Fitting a helical minibinder to RPABC1

A protein surface that mixes charged and nonpolar side chains poses a chemical problem. A binder must cover the nonpolar groups without stripping water from nearby charges that it cannot pair. The site considered here is such a surface on RPABC1, a subunit shared by RNA polymerases I, II and III. Every structure and binding effect described below is computed, and none has been measured.

The target sequence is: MNDEAECKKLWRVRCTIMQMCHDRGYIVTQKELEETFEEFKEKFGDKPSEKQPARSDLNVLVAHKDDATDLFVFFLDEDKAGTKDIRTIFRQMQEKNVFKAIIVLKNTITPQAKCIVAEMAPKYTVEYFHDLELLINVTDHELVPEHVLMKPEEQTELLNRYKMKENELMRILANDPVARYYGLKKGQVVKIIRKSETAGRYITYRLVV

The starting binder, 78 residues long, is: ARIKQIELQQAIDESQDRLAFLNLLLRIVRRELRDVSRTDKDRDEYTFLEEIERQIEKRIRKTERDIERLIRQIRSLA

The two are predicted to dock like this:
């Protein structure tokens, strides 16, 4: 892939990351959400083969609007993320008192590196996405309805109102692409809002499993 | 042995989920390619989308091979 195509790929991936952060409730400016390809090249460079930008130049740190908790997004330079790379990320998170991160992978992550991430849970929450998974924001696709994470109190009210148990809800896998986009965890409930040609809108609920 | 079976089954499940996501991405990219081709206005966008289509197809084939390999490994433990 030449520098122009690689640069455009990086731009699209970072655009999806900024949209994802915004949709998860993190503070992202309108200018950051609407960054054009030309603006991206002016800010970061147009020669990724010469590390202008390096992937790590694209890193993002954002605060959540509700509780000011931070999310760190790391764009790894290495093709294969190993244990050394993951330990470096955790060191950076510890230095900034950040407990949530997303790692944007160029290629793969080793099983040993995944193991380290799992061992640091639940204090540290780390998610992974490959570049290709972020080239297009799948939640903007017309076939994907709106998903809204329910707060625990709203979830309790829903179950009480309909006299239902959690296991009586329809389900969505935690590994579903939309569940991953929103960072949903097992036990959470997502409200799905669909447009109906006859009723205007209808709402369904799914338990993350 | 039982721990290895669980780890292999988890790897299979993860690879199947990745494959489903890649197929969704491929459908979306192919639709965008058809839309750009119909208008015939942006050669650079068409070329970029073709390259992305190739990368997705390559990753799909790799993921399919990984799933086949993992299935053989878990069956060899039975």

Two binder helices form the interface. Helix 1 runs past the target's K114, E133, V138, P177 and H141, while helix 2 meets the target's K8, K9, R12, L132 and L135. Each variant makes one mutation in the current lead, the best design so far, and is compared with it.

Introduced into the starting design, A to D at position 11 produces no net change in predicted binding. Neither residue keeps a steady contact with the target from this part of helix 1, so the added carboxylate apparently has nothing to engage. A11 is retained.

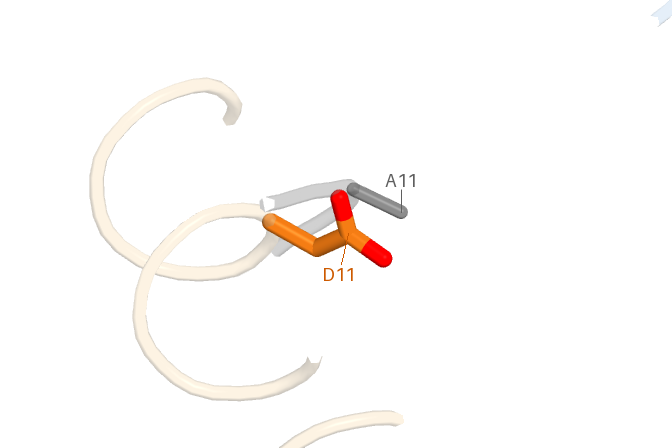
A to D at position 11, with no target residue near enough to draw; close-ups show the old side chain in gray, the new one in orange and target residues in blue. Each close-up shows one of several predicted models, with close polar atoms joined by dashes; the discussion ignores those that don't recur across predictions.

For V to L at position 29, the computed effect on binding is neutral. The binder's V29, on helix 1, only grazes the target's I136. The leucine cannot be placed reliably, so its contacts offer no explanation, and valine stays.

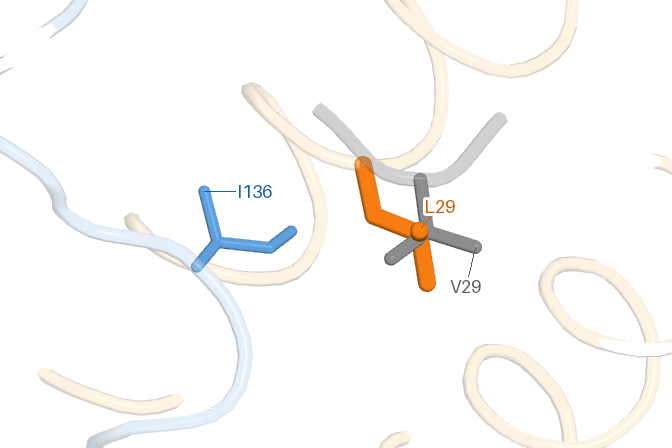
V to L at position 29, with the target's I136.

Changing R to H at position 18 is predicted to leave the binder better able to bind the target. The arginine, on helix 1, holds its positive charge close to that of the target's K114. Histidine instead rests against the target's H130 and E133 and forms a hydrogen bond to E133. Shorter and mostly uncharged, it probably helps both by relieving repulsion and by supplying a polar partner. This variant becomes the current lead.

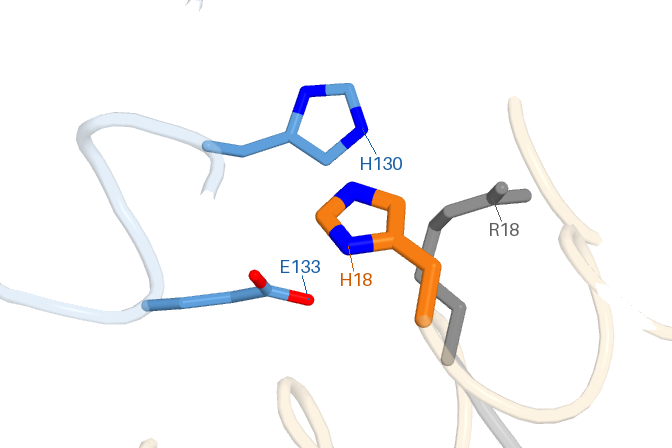
R to H at position 18, with the target's H130 and E133.

With I to L at position 28, the modelled result is about the same binding. The isoleucine, on helix 1, contacts the target's I136, V138 and H141, and leucine keeps I136 and H141. Either isomer seems to cover this largely nonpolar patch adequately. The current lead keeps I28.

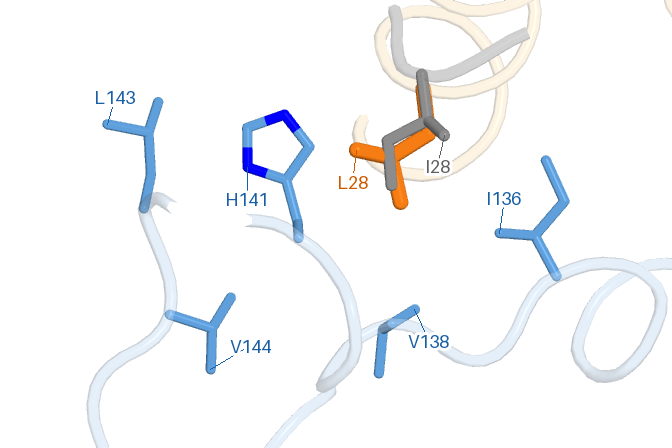
I to L at position 28, with the target's I136, V138 and H141.

Placed in the current lead, L to Y at position 24 yields no net change in predicted binding. On helix 1, leucine lies against the target's V138 and P177, whereas tyrosine keeps only V138. Elsewhere, the binder's I28 loses contact with the target's V138, and the binder's R31 loses its salt bridge to the target's E142. New packing between the binder's I56 and the target's L132 may offset these losses. The mutation is not kept.

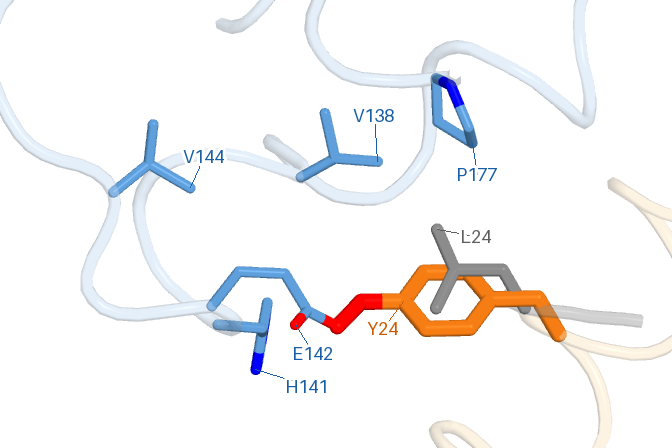
L to Y at position 24, with the target's V138, E142 and P177.

For F to P at position 48, the computed effect on binding is strongly unfavorable. The phenylalanine, on helix 2, lies against the target's K8, K9 and R12, whose long side chains offer hydrocarbon surface beneath their charged tips. No dependable placement emerges for proline. It removes the aromatic ring and lacks the amide hydrogen used in helical hydrogen bonding, so both lost packing and a distorted helix are plausible causes. F48 stays.

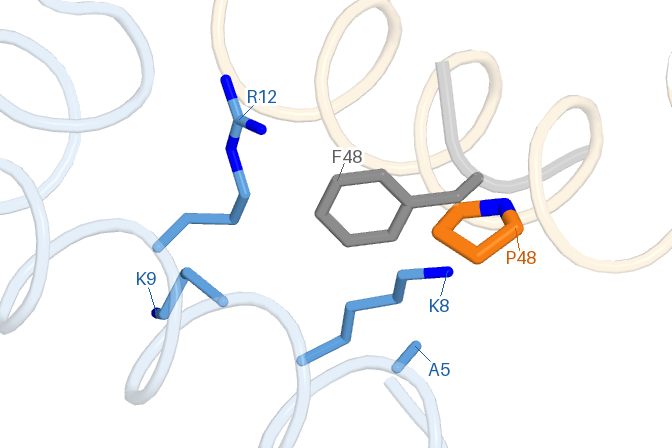
F to P at position 48, with the target's A5, K8, K9 and R12.

Changing L to Y at position 25 is expected to leave the binder far less able to bind. The leucine, on helix 1, makes light contact with the target's L132, E133, I136 and V138. The tyrosine's position is uncertain, but its large, hydroxyl-bearing ring may not fit among these neighbors, since light contact need not imply spare room. L25 is retained.

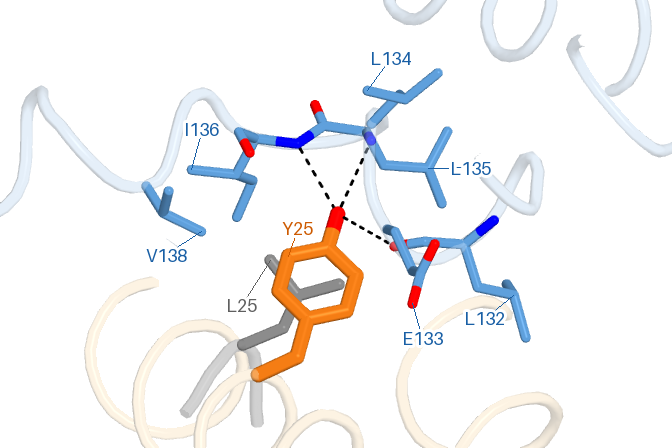
L to Y at position 25, with the target's L132, E133, I136 and V138.

With F to T at position 48, the modelled result is weaker binding. Where the ring covers the target's K8, K9 and R12, threonine merely brushes K8 and R12. The binder's E45 also loses its salt bridges to those two residues, and the binder's Q55 loses its hydrogen bond to the target's K9. Together with the proline result, this suggests that the ring seats helix 2 and so supports the polar contacts around it. Phenylalanine again stays.

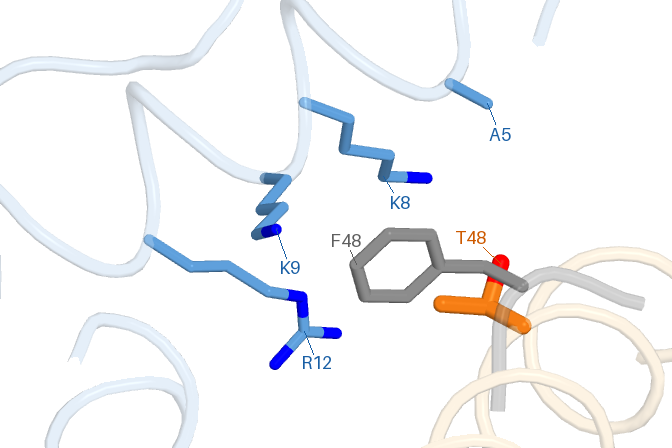
F to T at position 48, with the target's A5, K8, K9 and R12.

Introduced into the current lead, F to M at position 21 produces a gain in predicted binding. This phenylalanine, on helix 1, touches the target's E133, V138, P177 and R180, while methionine keeps only E133 and P177. The contacts alone therefore do not explain the gain, although a flexible nonpolar chain may settle here more easily than a rigid ring. M21 joins H18 in the current lead.

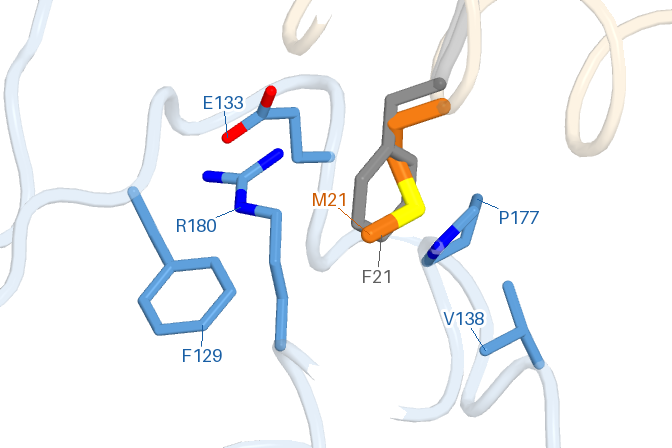
F to M at position 21, with the target's E133, V138, P177 and R180.

For M to K at position 21, the computed effect on binding is strongly unfavorable. Methionine sits against the target's E133 and P177, but lysine cannot be located with confidence. Because both phenylalanine and methionine fare better, the likely difficulty is burying a charge in a partly nonpolar site near the target's R180, even with E133 close by. M21 is retained.

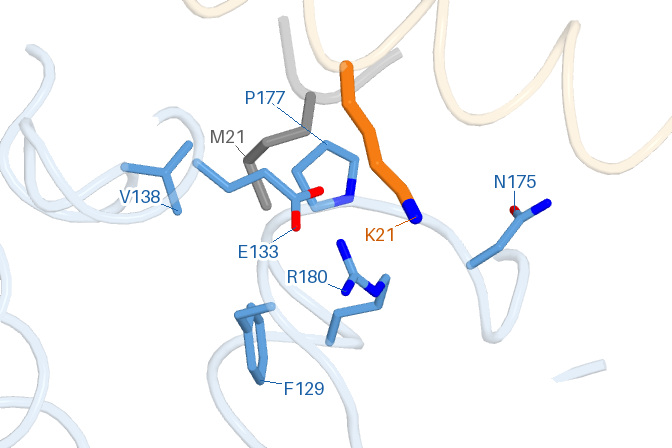
M to K at position 21, with the target's E133, V138, P177 and R180.

Changing R to D at position 27 is predicted to leave the binder about as able to bind as before. The arginine, on helix 1, has no lasting target contact, and aspartate only skims the target's L143. The position seems too peripheral for a charge reversal to matter, and R27 stays.

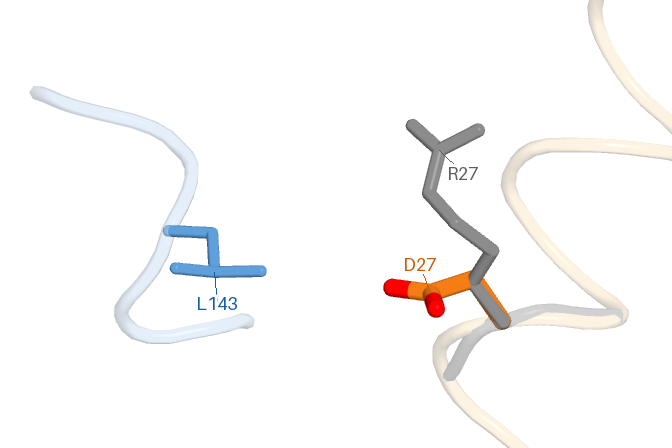
R to D at position 27, with the target's L143.

With D to G at position 17, the modelled result is much stronger binding. The aspartate, on helix 1, presses against the target's N175 and forms a hydrogen bond with it. Glycine makes only glancing contact with the target's E133, N175 and R180. However, the binder's D13 gains a backbone hydrogen bond with the target's N175, and the binder's M21 now reaches the target's V138, while the binder's E14 loses packing against the target's K114. Glycine usually destabilizes a helix, but removing this side chain may let helix 1 seat more closely. G17 is carried forward with H18 and M21.

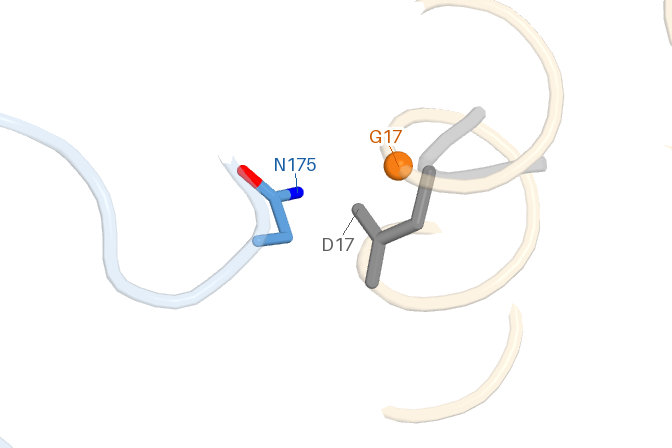
D to G at position 17, with the target's N175.

Made in the current lead, N to Q at position 23 brings no net change in predicted binding. Neither amide engages the target steadily from this helix 1 position, so the extra methylene presumably adds nothing to the interface. N23 remains.

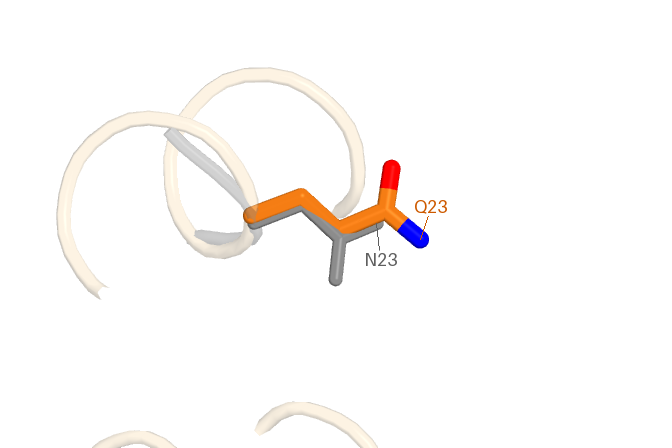
N to Q at position 23, with no target residue near enough to draw.

For E to D at position 14, the computed effect on binding is neutral. Both acids form a salt bridge from helix 1 to the target's K114, whose flexible side chain can probably accommodate either length. E14 is retained.

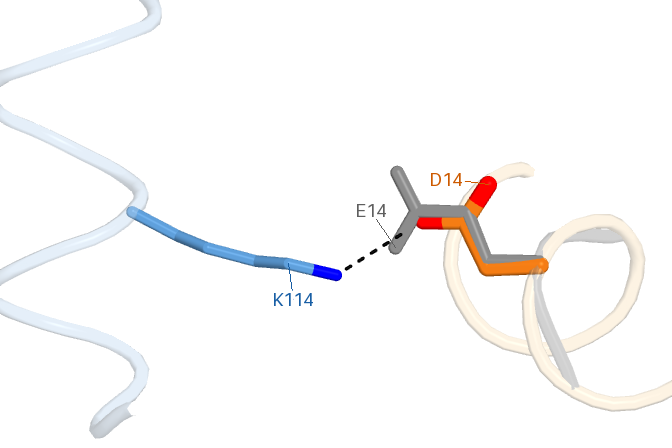
E to D at position 14, with the target's K114.

Changing L to M at position 24 is expected to leave binding much as it was. Leucine now contacts the target's V138, V144 and P177. Methionine exchanges V144 for the target's E142, and the binder's R31 loses its salt bridge to that glutamate. As with tyrosine, contact with the target's V138 survives, which may account for the tolerance. L24 stays.

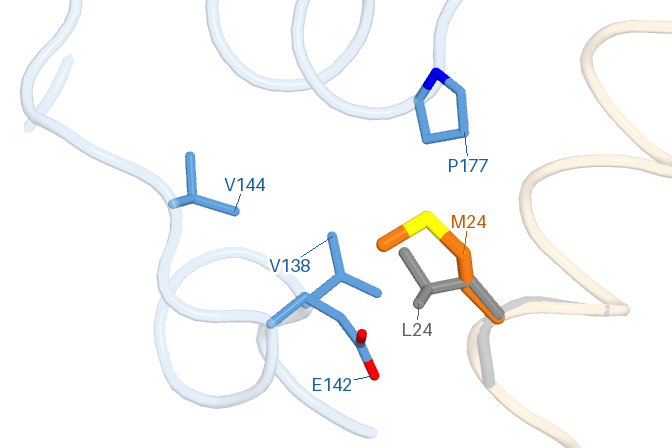
L to M at position 24, with the target's V138, E142, V144 and P177.

With E to M at position 14, the modelled result is about the same binding. The salt bridge to the target's K114 gives way to packing against the target's K114 and Y128. Nonpolar contact may compensate for the ion pair, or the pair may contribute little. The mutation is not kept.

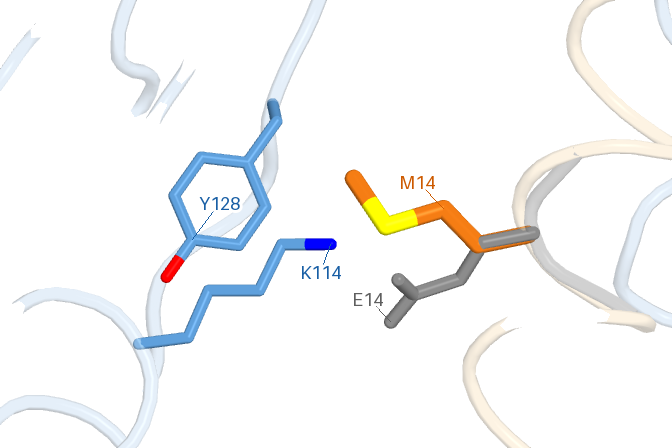
E to M at position 14, with the target's K114 and Y128.

The best design overall combines D to G at position 17, R to H at position 18 and F to M at position 21. It is predicted to bind far better than the starting design, and its interface is modelled with confidence.

Its sequence is: ARIKQIELQQAIDESQGHLAMLNLLLRIVRRELRDVSRTDKDRDEYTFLEEIERQIEKRIRKTERDIERLIRQIRSLA

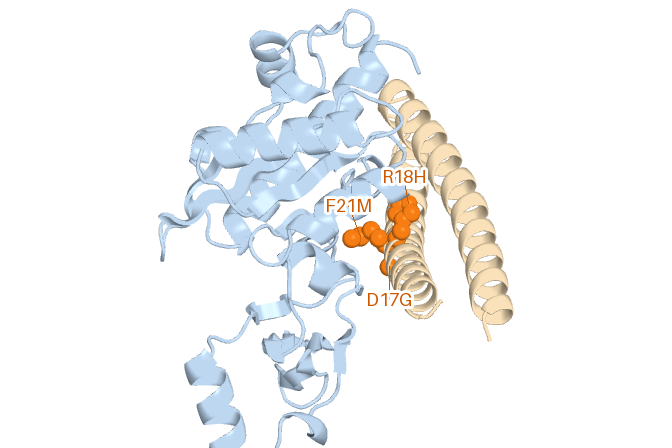
The final complex, with the target in pale blue, the binder in pale orange and the side chains that differ from the start as orange spheres.

On helix 1, the predictions favor glycine at position 17 beside the target's N175, a mostly neutral hydrogen-bonding histidine at 18 against the target's H130 and E133, and a flexible nonpolar methionine at 21 against the target's E133, V138 and P177. The binder's L24, L25 and I28 extend the nonpolar cover across the target's V138 and I136. Position 24 also accepts tyrosine or methionine, position 28 accepts leucine, and position 14 accepts either acid or methionine. The mutations tried at the peripheral positions 11, 23, 27 and 29 make little difference.

On helix 2, the predictions favor an aromatic ring at position 48 across the target's K8, K9 and R12, flanked by the binder's acidic E45 and hydrogen-bonding Q55. The binder's I52 and R59 also contact the target, though neither is varied here. The substitutions to avoid, according to the predictions, are a positive charge at binder position 18 or 21, a bulky tyrosine at 25, and proline or threonine in place of the ring at 48.